# Editing a nanobody against the transcriptional activator HlyU

Target sequence: MSFLKRLFGGGSSEAPAAKTTASDPVDYKGFSIQATPFQEGGQYQTCGVIRKEIGGETKEYRFIRADRFTSVDDATDITLRKAKQLVDEQGERLFQ

Starting nanobody: EVQLVESGGGLVQPGGSLTLSCAASGSSISTLYLAWYRQAPGKKRELVAGIDVLGIPDYMDSVKGRFTISRDNAKNSVYLQMNSLRAEDTAVYYCAAIRLGPSGNTAYWGQGTLVTVSS

The predicted pose of the binder on its target:
Amino acid sequence: MSFLKRLFGGGSSEAPAAKTTASDPVDYKGFSIQATPFQEGGQYQTCGVIRKEIGGETKEYRFIRADRFTSVDDATDITLRKAKQLVDEQGERLFQ
Amino acid sequence: EVQLVESGGGLVQPGGSLTLSCAASGSSISTLYLAWYRQAPGKKRELVAGIDVLGIPDYMDSVKGRFTISRDNAKNSVYLQMNSLRAEDTAVYYCAAIRLGPSGNTAYWGQGTLVTVSS
């Protein structure tokens, strides 16, 4: 019925899900950290995931950081460094 | 579906301040990564500041110490306080809400609000 509302509704738009490129996981202080940078505008956005087994369940925290690089390798390296900082600062609080 | 509407842009002198607001509707932002991006003429869109579901912020280097991102999940809103503005900060600022998932990330974008820093 409301095709005009769908045509003119809100000034926002939804983009398709951005595909990520995953690094090999790295063990750090009992956490598993993995870079998953994604391309946006010809650059790779730093993006990753931190996991840990707690009580027989795998807990997960996903994050984006502001740094961007033309190289996926650079984005991966910086993402892993940022993940280690998050683990050092927050520990298991990342999963609350 | 999340709809985002930015406000607070305008003309300001160098050294001045502005607060950008972004009101979300359609769904709660409480589980989403929230961000402000900007795009100046002839340049690629860049992430300026982001804040995760735990309230942990992150900033691009050039705005650290000058800009502060915050979220108010009860008001379904995200804000960007911009202080010590410079000509280089002139851009259209976009609010973004991003669902982070194992199969990829889904982004919702606002229409943008123009910030002009000029004497």
């Amino acid at each position: 019925m409301s095709f005009l509302k769908r045509l003119f509704g809100g000034g926002s738009s939804e983009a398709p899900a951005a595909k990520t490129t995953a690094s090999d996981p790295v063990d750090y202080k009992g956490f598993s950290i993995q870079a998953t940078p994604f391309q946006e505008g010809g650059q790779y956005q730093t993006c990753g995931v931190i996991r840990k087994e707690i009580g027989g369940e795998t807990k997960e925290y996903r994050f984006i950081r502001a740094d961007r690089f033309t190289s996926v390798d650079d984005a991966t390296d910086i993402t892993l460094r940022k993940a280690k900082q998050l683990v050092d600062e927050q520990g298991e609080r990342l999963f609350q | 579906e999340v709809q985002l509407v930015e406000s607070g842009g305008g003309l300001v002198q160098p050294g001045g301040s502005l607060t950008l607001s972004c009101a979300a509707s359609g769904s709660s932002i409480s589980t989403l990564y929230l961000a402000w991006y900007r795009q100046a003429p002839g340049k690629k869109r860049e992430l300026v500041a982001g804040i995760d579901v735990l309230g942990i912020p992150d900033y691009m280097d050039s705005v650290k110490g000058r800009f502060t991102i915050s979220r108010d999940n009860a008001k379904n809103s995200v804000y960007l306080q911009m202080n010590s503005l410079r000509a280089e900060d002139t851009a259209v600022y976009y609010c973004a809400a991003i669902r982070l998932g194992p199969s990829g990330n889904t982004a919702y974008w606002g229409q943008g609000t123009l910030v002009t820093v000029s004497s």

The site centres on target residues Tyr61 to Ala66, which meet all three of the nanobody's binding loops (CDRs). CDR3 also runs alongside target Glu14 to Ala18.

Numbering is sequential along each chain, and residues belong to the binder unless marked as the target's. All structures, and all judgments of whether binding rises, falls or holds, are computed rather than measured. Each variant is made from and compared with the reference, the best design so far.

## Tyrosine in place of Asp52, isoleucine of Leu54, leucine of Ile56, aspartate of Gly101

What affinity change is expected for this variant?

Result: A large decrease. In the reference, Asp52 hydrogen-bonds to target Tyr61, while Leu54 and Ile56 cover target Tyr61, Leu94 and Gln90. The variant cannot be placed reliably, and no single edit can be blamed.

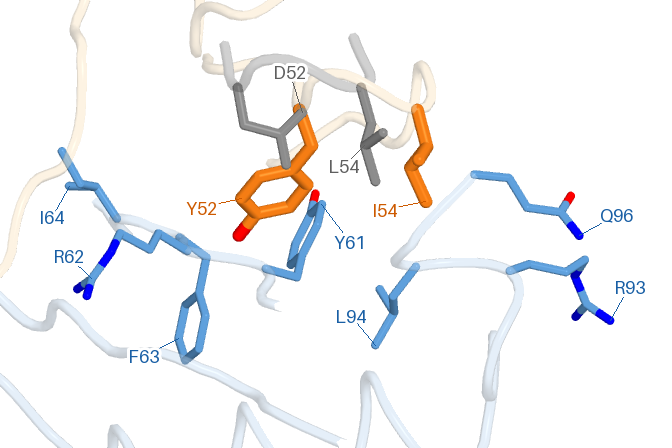
Isoleucine in place of Leu54 and tyrosine of Asp52 near target Tyr61 and Leu94, with old side chains gray, new ones orange and target residues blue. Throughout, dashed lines are the polar contacts of just the one model drawn; the text goes by what most predictions agree on, which may be fewer bonds.

## Tyrosine in place of Asp58, alanine of Thr106

Might this variant be expected to bind more poorly?

Result: Yes, much more poorly. Asp58 lies against target Arg65 and hydrogen-bonds to the backbone of target Ala66; Thr106 meets target Glu14. Either loss could matter, but the variant's pose is uncertain.

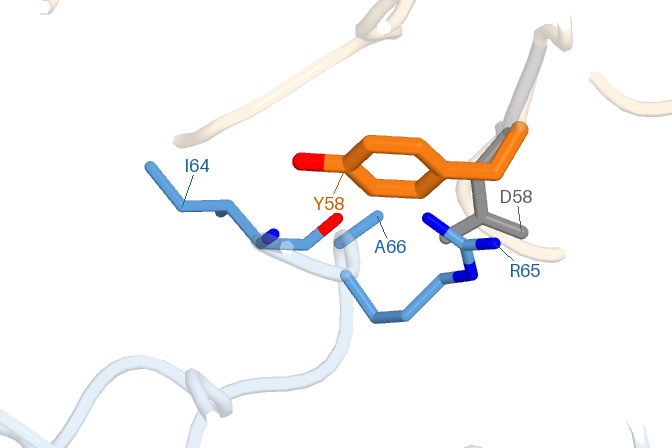
Tyrosine in place of Asp58, overlaid on the reference pose, near target Arg65 and Ala66.

## Aspartate in place of Tyr33, valine of Tyr59, tryptophan of Gly104, leucine of Asn105

True or false: these edits change predicted binding very little.

Result: False; it deteriorates sharply, and no dependable pose emerges. Tyr33 rests on target Ile64, a hydrophobic neighbour that may suit a charge poorly, though the other edits could also contribute.

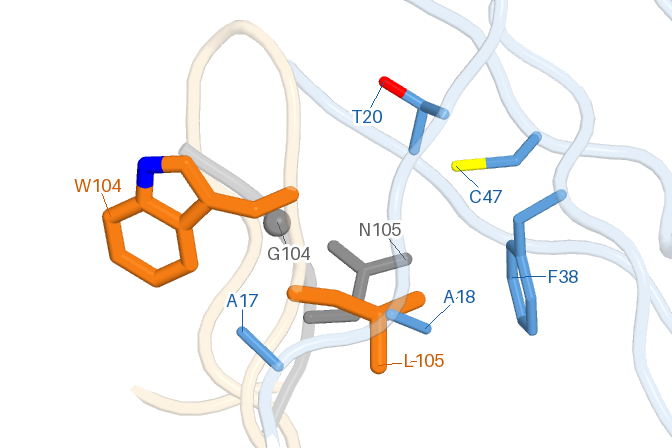
Leucine in place of Asn105 and tryptophan of Gly104 near target Ala17, Ala18 and Phe38.

## Leucine in place of Asp52

Is the binder predicted to attach better after this edit?

Result: No, far less well, with no reliable pose. Leucine resembles aspartate in shape, but its side chain cannot hydrogen-bond to target Tyr61, suggesting that polarity matters here.

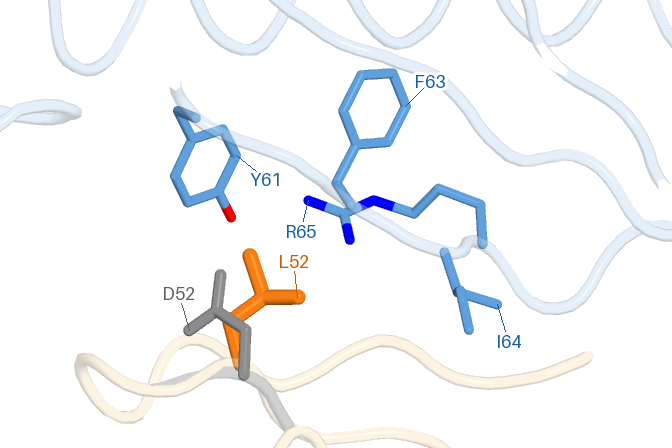
Leucine in place of Asp52, overlaid on the reference pose, near target Tyr61 and Phe63.

## Isoleucine in place of Tyr33, histidine of Tyr108

Are these edits expected to increase affinity?

Result: No; a decrease is expected. Ile33 still meets target Ile64, but His108 loses tyrosine's contact with target Glu14. The binder shifts, breaking the salt bridge from Arg45 to target Glu40 and the backbone bond from Asn105 to target Ala18. New packing elsewhere apparently fails to compensate.

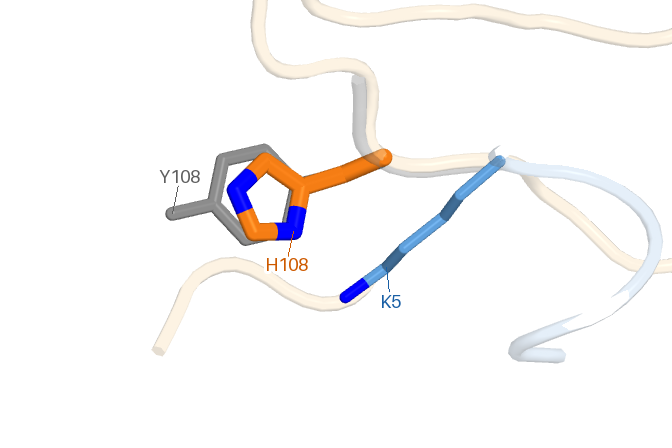
Histidine in place of Tyr108 near target Lys5, with the reference overlaid on the variant's pose.

## Isoleucine in place of Leu54 and Leu100, threonine of Pro102, leucine of Gly104

What is the expected affinity change?

Result: An increase, making this the reference. Both isoleucines keep the leucines' partners. Where proline only leaned on target Arg62, Thr102 hydrogen-bonds to it and, through a backbone bond, to target Thr20. Leu104 packs against target Ala17 and Lys19, where glycine offered little. Gly101 and Ser103 also gain backbone bonds, so CDR3 may be better seated, although no edit is isolated.

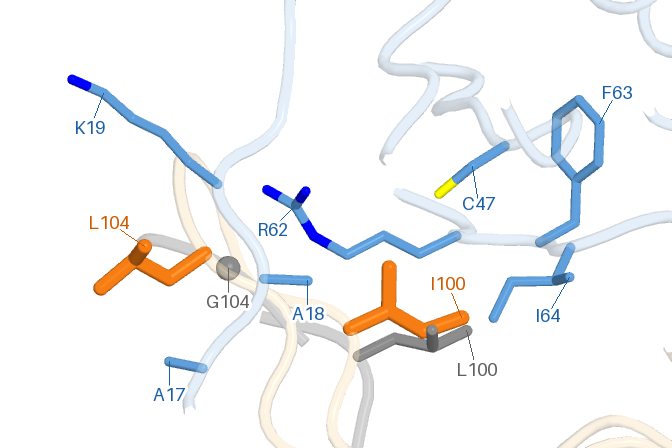
Isoleucine in place of Leu100 and leucine of Gly104 near target Ala17, Lys19 and Arg62 to Ile64.

## Phenylalanine in place of Tyr33, isoleucine of Thr106

Might poorer binding be expected?

Result: No; this variant should bind better, and it becomes the reference. Phe33 stays against target Ile64 while giving up tyrosine's hydrogen bond to that residue's backbone. Ile106 finds no steady partner, and Leu104 adds contact with target Ala18. These contacts do not clearly explain the gain.

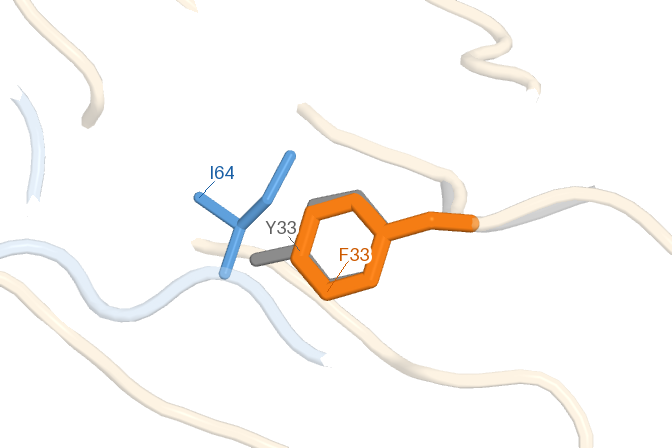
Phenylalanine in place of Tyr33 beside target Ile64.

## Tyrosine in place of Ile54

True or false: predicted binding hardly changes.

Result: False; it deteriorates greatly. Tyrosine keeps contact with target Tyr61 but trades target Leu94 for Gln96, and Ile56 leaves target Gln90. The ring may be too bulky for this hydrophobic patch.

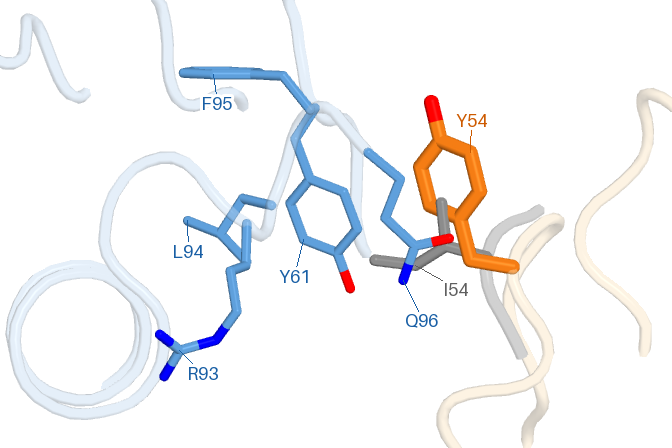
Tyrosine in place of Ile54 near target Tyr61, Leu94 and Gln96.

## Tryptophan in place of Asp52

Does the modelled binder attach better than before?

Result: No, far less well, and its placement is uncertain. Like leucine, tryptophan cannot reproduce the carboxylate's hydrogen bond to target Tyr61, which again suggests a need for a small polar group.

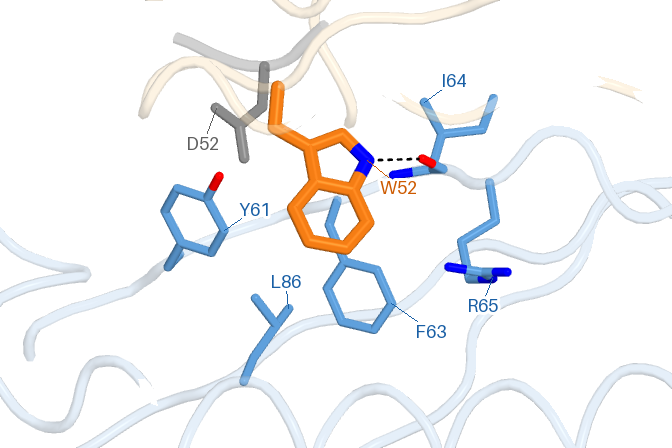
Tryptophan in place of Asp52 near target Tyr61, Phe63 and Leu86.

## Alanine in place of Thr102

Is this edit expected to increase affinity?

Result: No; little change is expected, so Thr102 stays. Alanine loses the hydrogen bond to target Arg62, which therefore seems dispensable, and keeps the backbone bond to target Thr20.

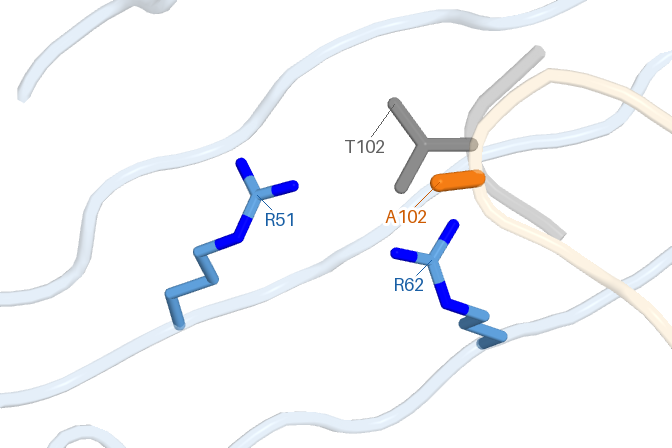
Alanine in place of Thr102 near target Arg51 and Arg62.

## Glycine in place of Thr31, valine of Ile54, proline of Thr102 and Leu104

How is affinity expected to change?

Result: It falls steeply. The binder shifts, Val54 loses target Leu94, and Pro104 meets target Phe38 and Cys47 instead of Ala17 to Lys19. Ser103 loses its backbone bond to target Thr20. Two rigid prolines may distort CDR3, though the edits' effects cannot be separated.

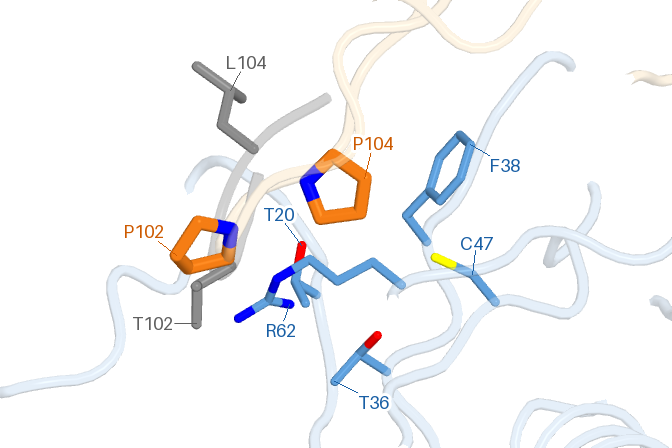
Proline in place of Leu104 and Thr102 near target Thr20, Phe38 and Arg62, with the reference overlaid on the variant's pose.

## Leucine in place of Phe33, serine of Ile56

Might this variant be expected to bind less well?

Result: Yes, far less well, with no trustworthy pose. Phe33 covers target Ile64 and Ile56 meets target Gln90; smaller side chains could weaken either contact.

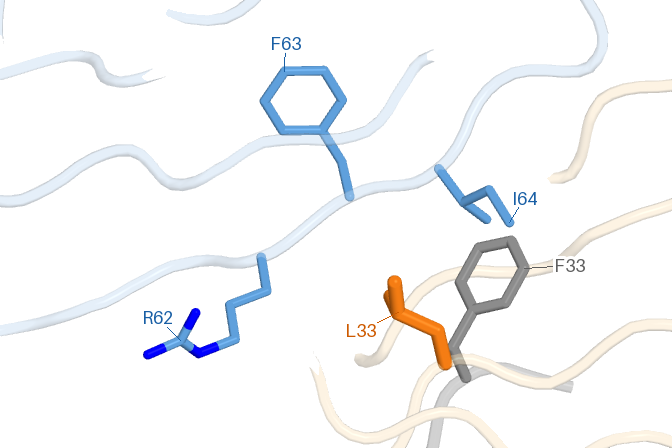
Leucine in place of Phe33 near target Arg62 to Ile64.

## Proline in place of Thr102

True or false: this edit changes predicted binding very little.

Result: True, and the reference stands. Proline rests against target Arg62 instead of forming threonine's hydrogen bonds. Together with alanine, this suggests a tolerant position.

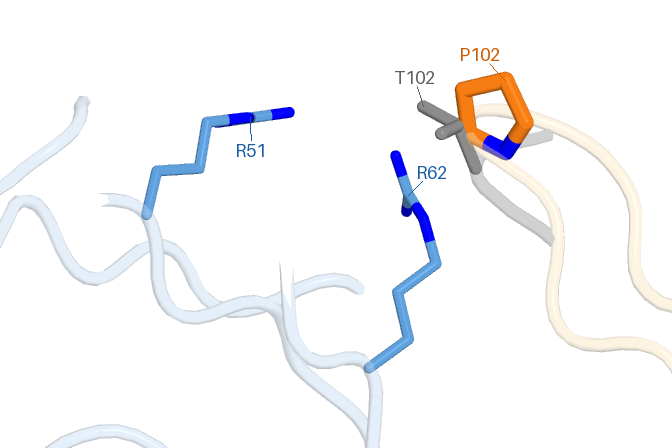
Proline in place of Thr102 near target Arg51 and Arg62.

## Glycine in place of Asp58, tryptophan of Tyr59, proline of Thr102, leucine of Ile106

Is attachment predicted to improve?

Result: No, it weakens greatly, and the pose is unresolved. Proline alone is tolerated, and Tyr59 and Ile106 have little or no target contact. Losing Asp58's hold on target Arg65 and Ala66 is thus a plausible but unproven cause.

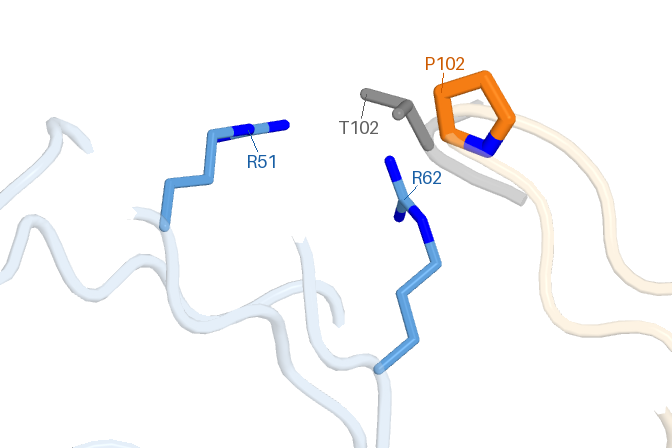
Proline in place of Thr102 beside target Arg51 and Arg62.

## Valine in place of Ile54, leucine of Asn105

Are these edits expected to raise affinity?

Result: No; a decrease is expected. Leu105 keeps the backbone bond to target Ala18 and adds packing on target Thr20 and Ile64. However, the shorter Val54 only grazes target Tyr61 and Leu94, and Tyr37 leaves target Glu40, perhaps outweighing those gains.

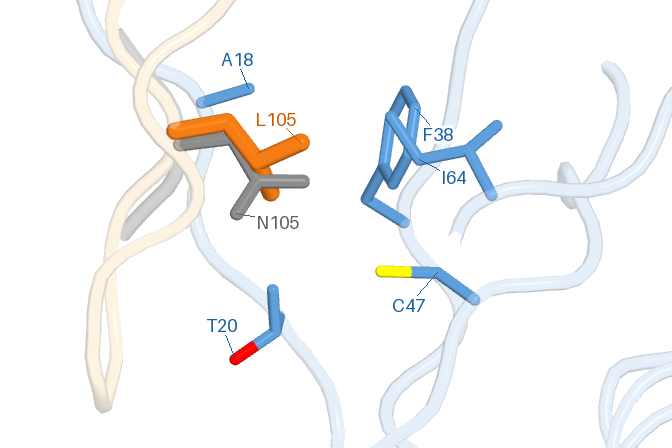
Leucine in place of Asn105 near target Thr20, Phe38 and Ile64.

## Leucine in place of Phe33

Might this edit be expected to weaken binding?

Result: Yes, greatly. Leu33 touches target Phe63 as well as Ile64, but Ile98 and Ile100 both lose target Ile64, and Ile100 also loses target Phe63. The aromatic ring may organize this hydrophobic cluster.

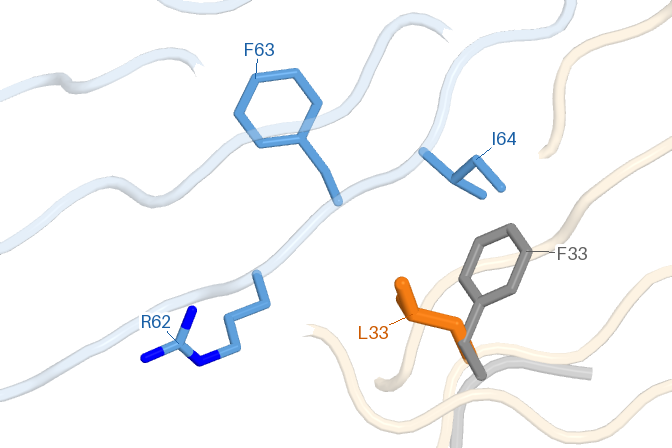
Leucine in place of Phe33 beside target Phe63 and Ile64.

## Phenylalanine in place of Ala107

True or false: predicted binding stays much the same.

Result: False; it improves, and this variant becomes the reference. Alanine only brushes target Glu14 to Pro16. Phe107 packs against target Ala18 and Phe38 and forms a backbone bond with target Pro16, probably covering hydrophobic surface that a methyl group cannot reach.

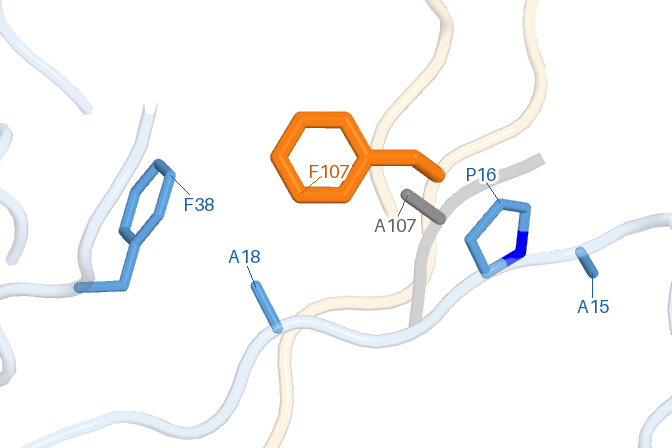
Phenylalanine in place of Ala107 near target Pro16, Ala18 and Phe38.

## Leucine in place of Ile54, alanine of Phe107

Is the binder predicted to attach better after these edits?

Result: No, far less well. Ala107 gives up packing on target Ala18 and Phe38, while Tyr108 and Trp109 lose target Ala15 and Pro16, respectively. Leu54 keeps isoleucine's partners, so the contacts implicate position 107 without clearing position 54.

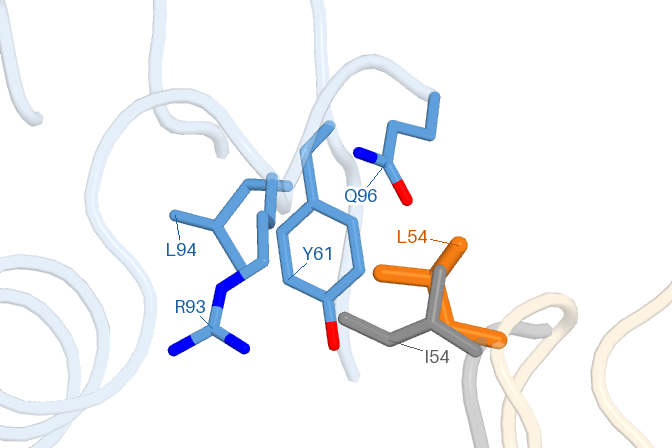
Leucine in place of Ile54 near target Tyr61 and Leu94.

## What HlyU wants from a binder

The best design, predicted to bind far better than the start, carries Phe33, Ile54, Ile100, Thr102, Leu104, Ile106 and Phe107.

Its sequence: EVQLVESGGGLVQPGGSLTLSCAASGSSISTLFLAWYRQAPGKKRELVAGIDVIGIPDYMDSVKGRFTISRDNAKNSVYLQMNSLRAEDTAVYYCAAIRIGTSLNIFYWGQGTLVTVSS

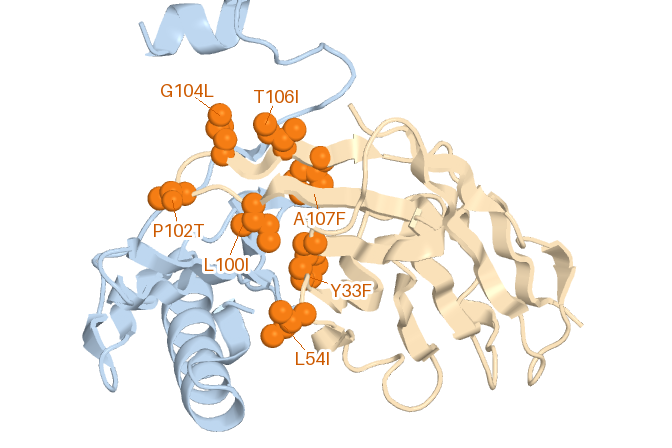
The whole complex, with the target pale blue, the binder pale orange and side chains that differ from the start as orange spheres.

The predictions favor a hydrophobic core of Phe33, Ile98 and Ile100 around target Ile64. In CDR2, they favor a small hydrogen-bonding aspartate at 52 facing target Tyr61, and isoleucine at 54 spanning target Tyr61 and Leu94. Ile56 and Asp58 seem worth keeping, though neither is edited alone. In CDR3, they favor backbone pairing along target Pro16 to Thr20, with an aromatic ring at 107 against target Phe38. Position 102 accepts threonine, alanine or proline.

They argue against hydrophobic replacements at 52, leucine at 33, tyrosine at 54 and, less certainly, valine at 54 or proline at 104.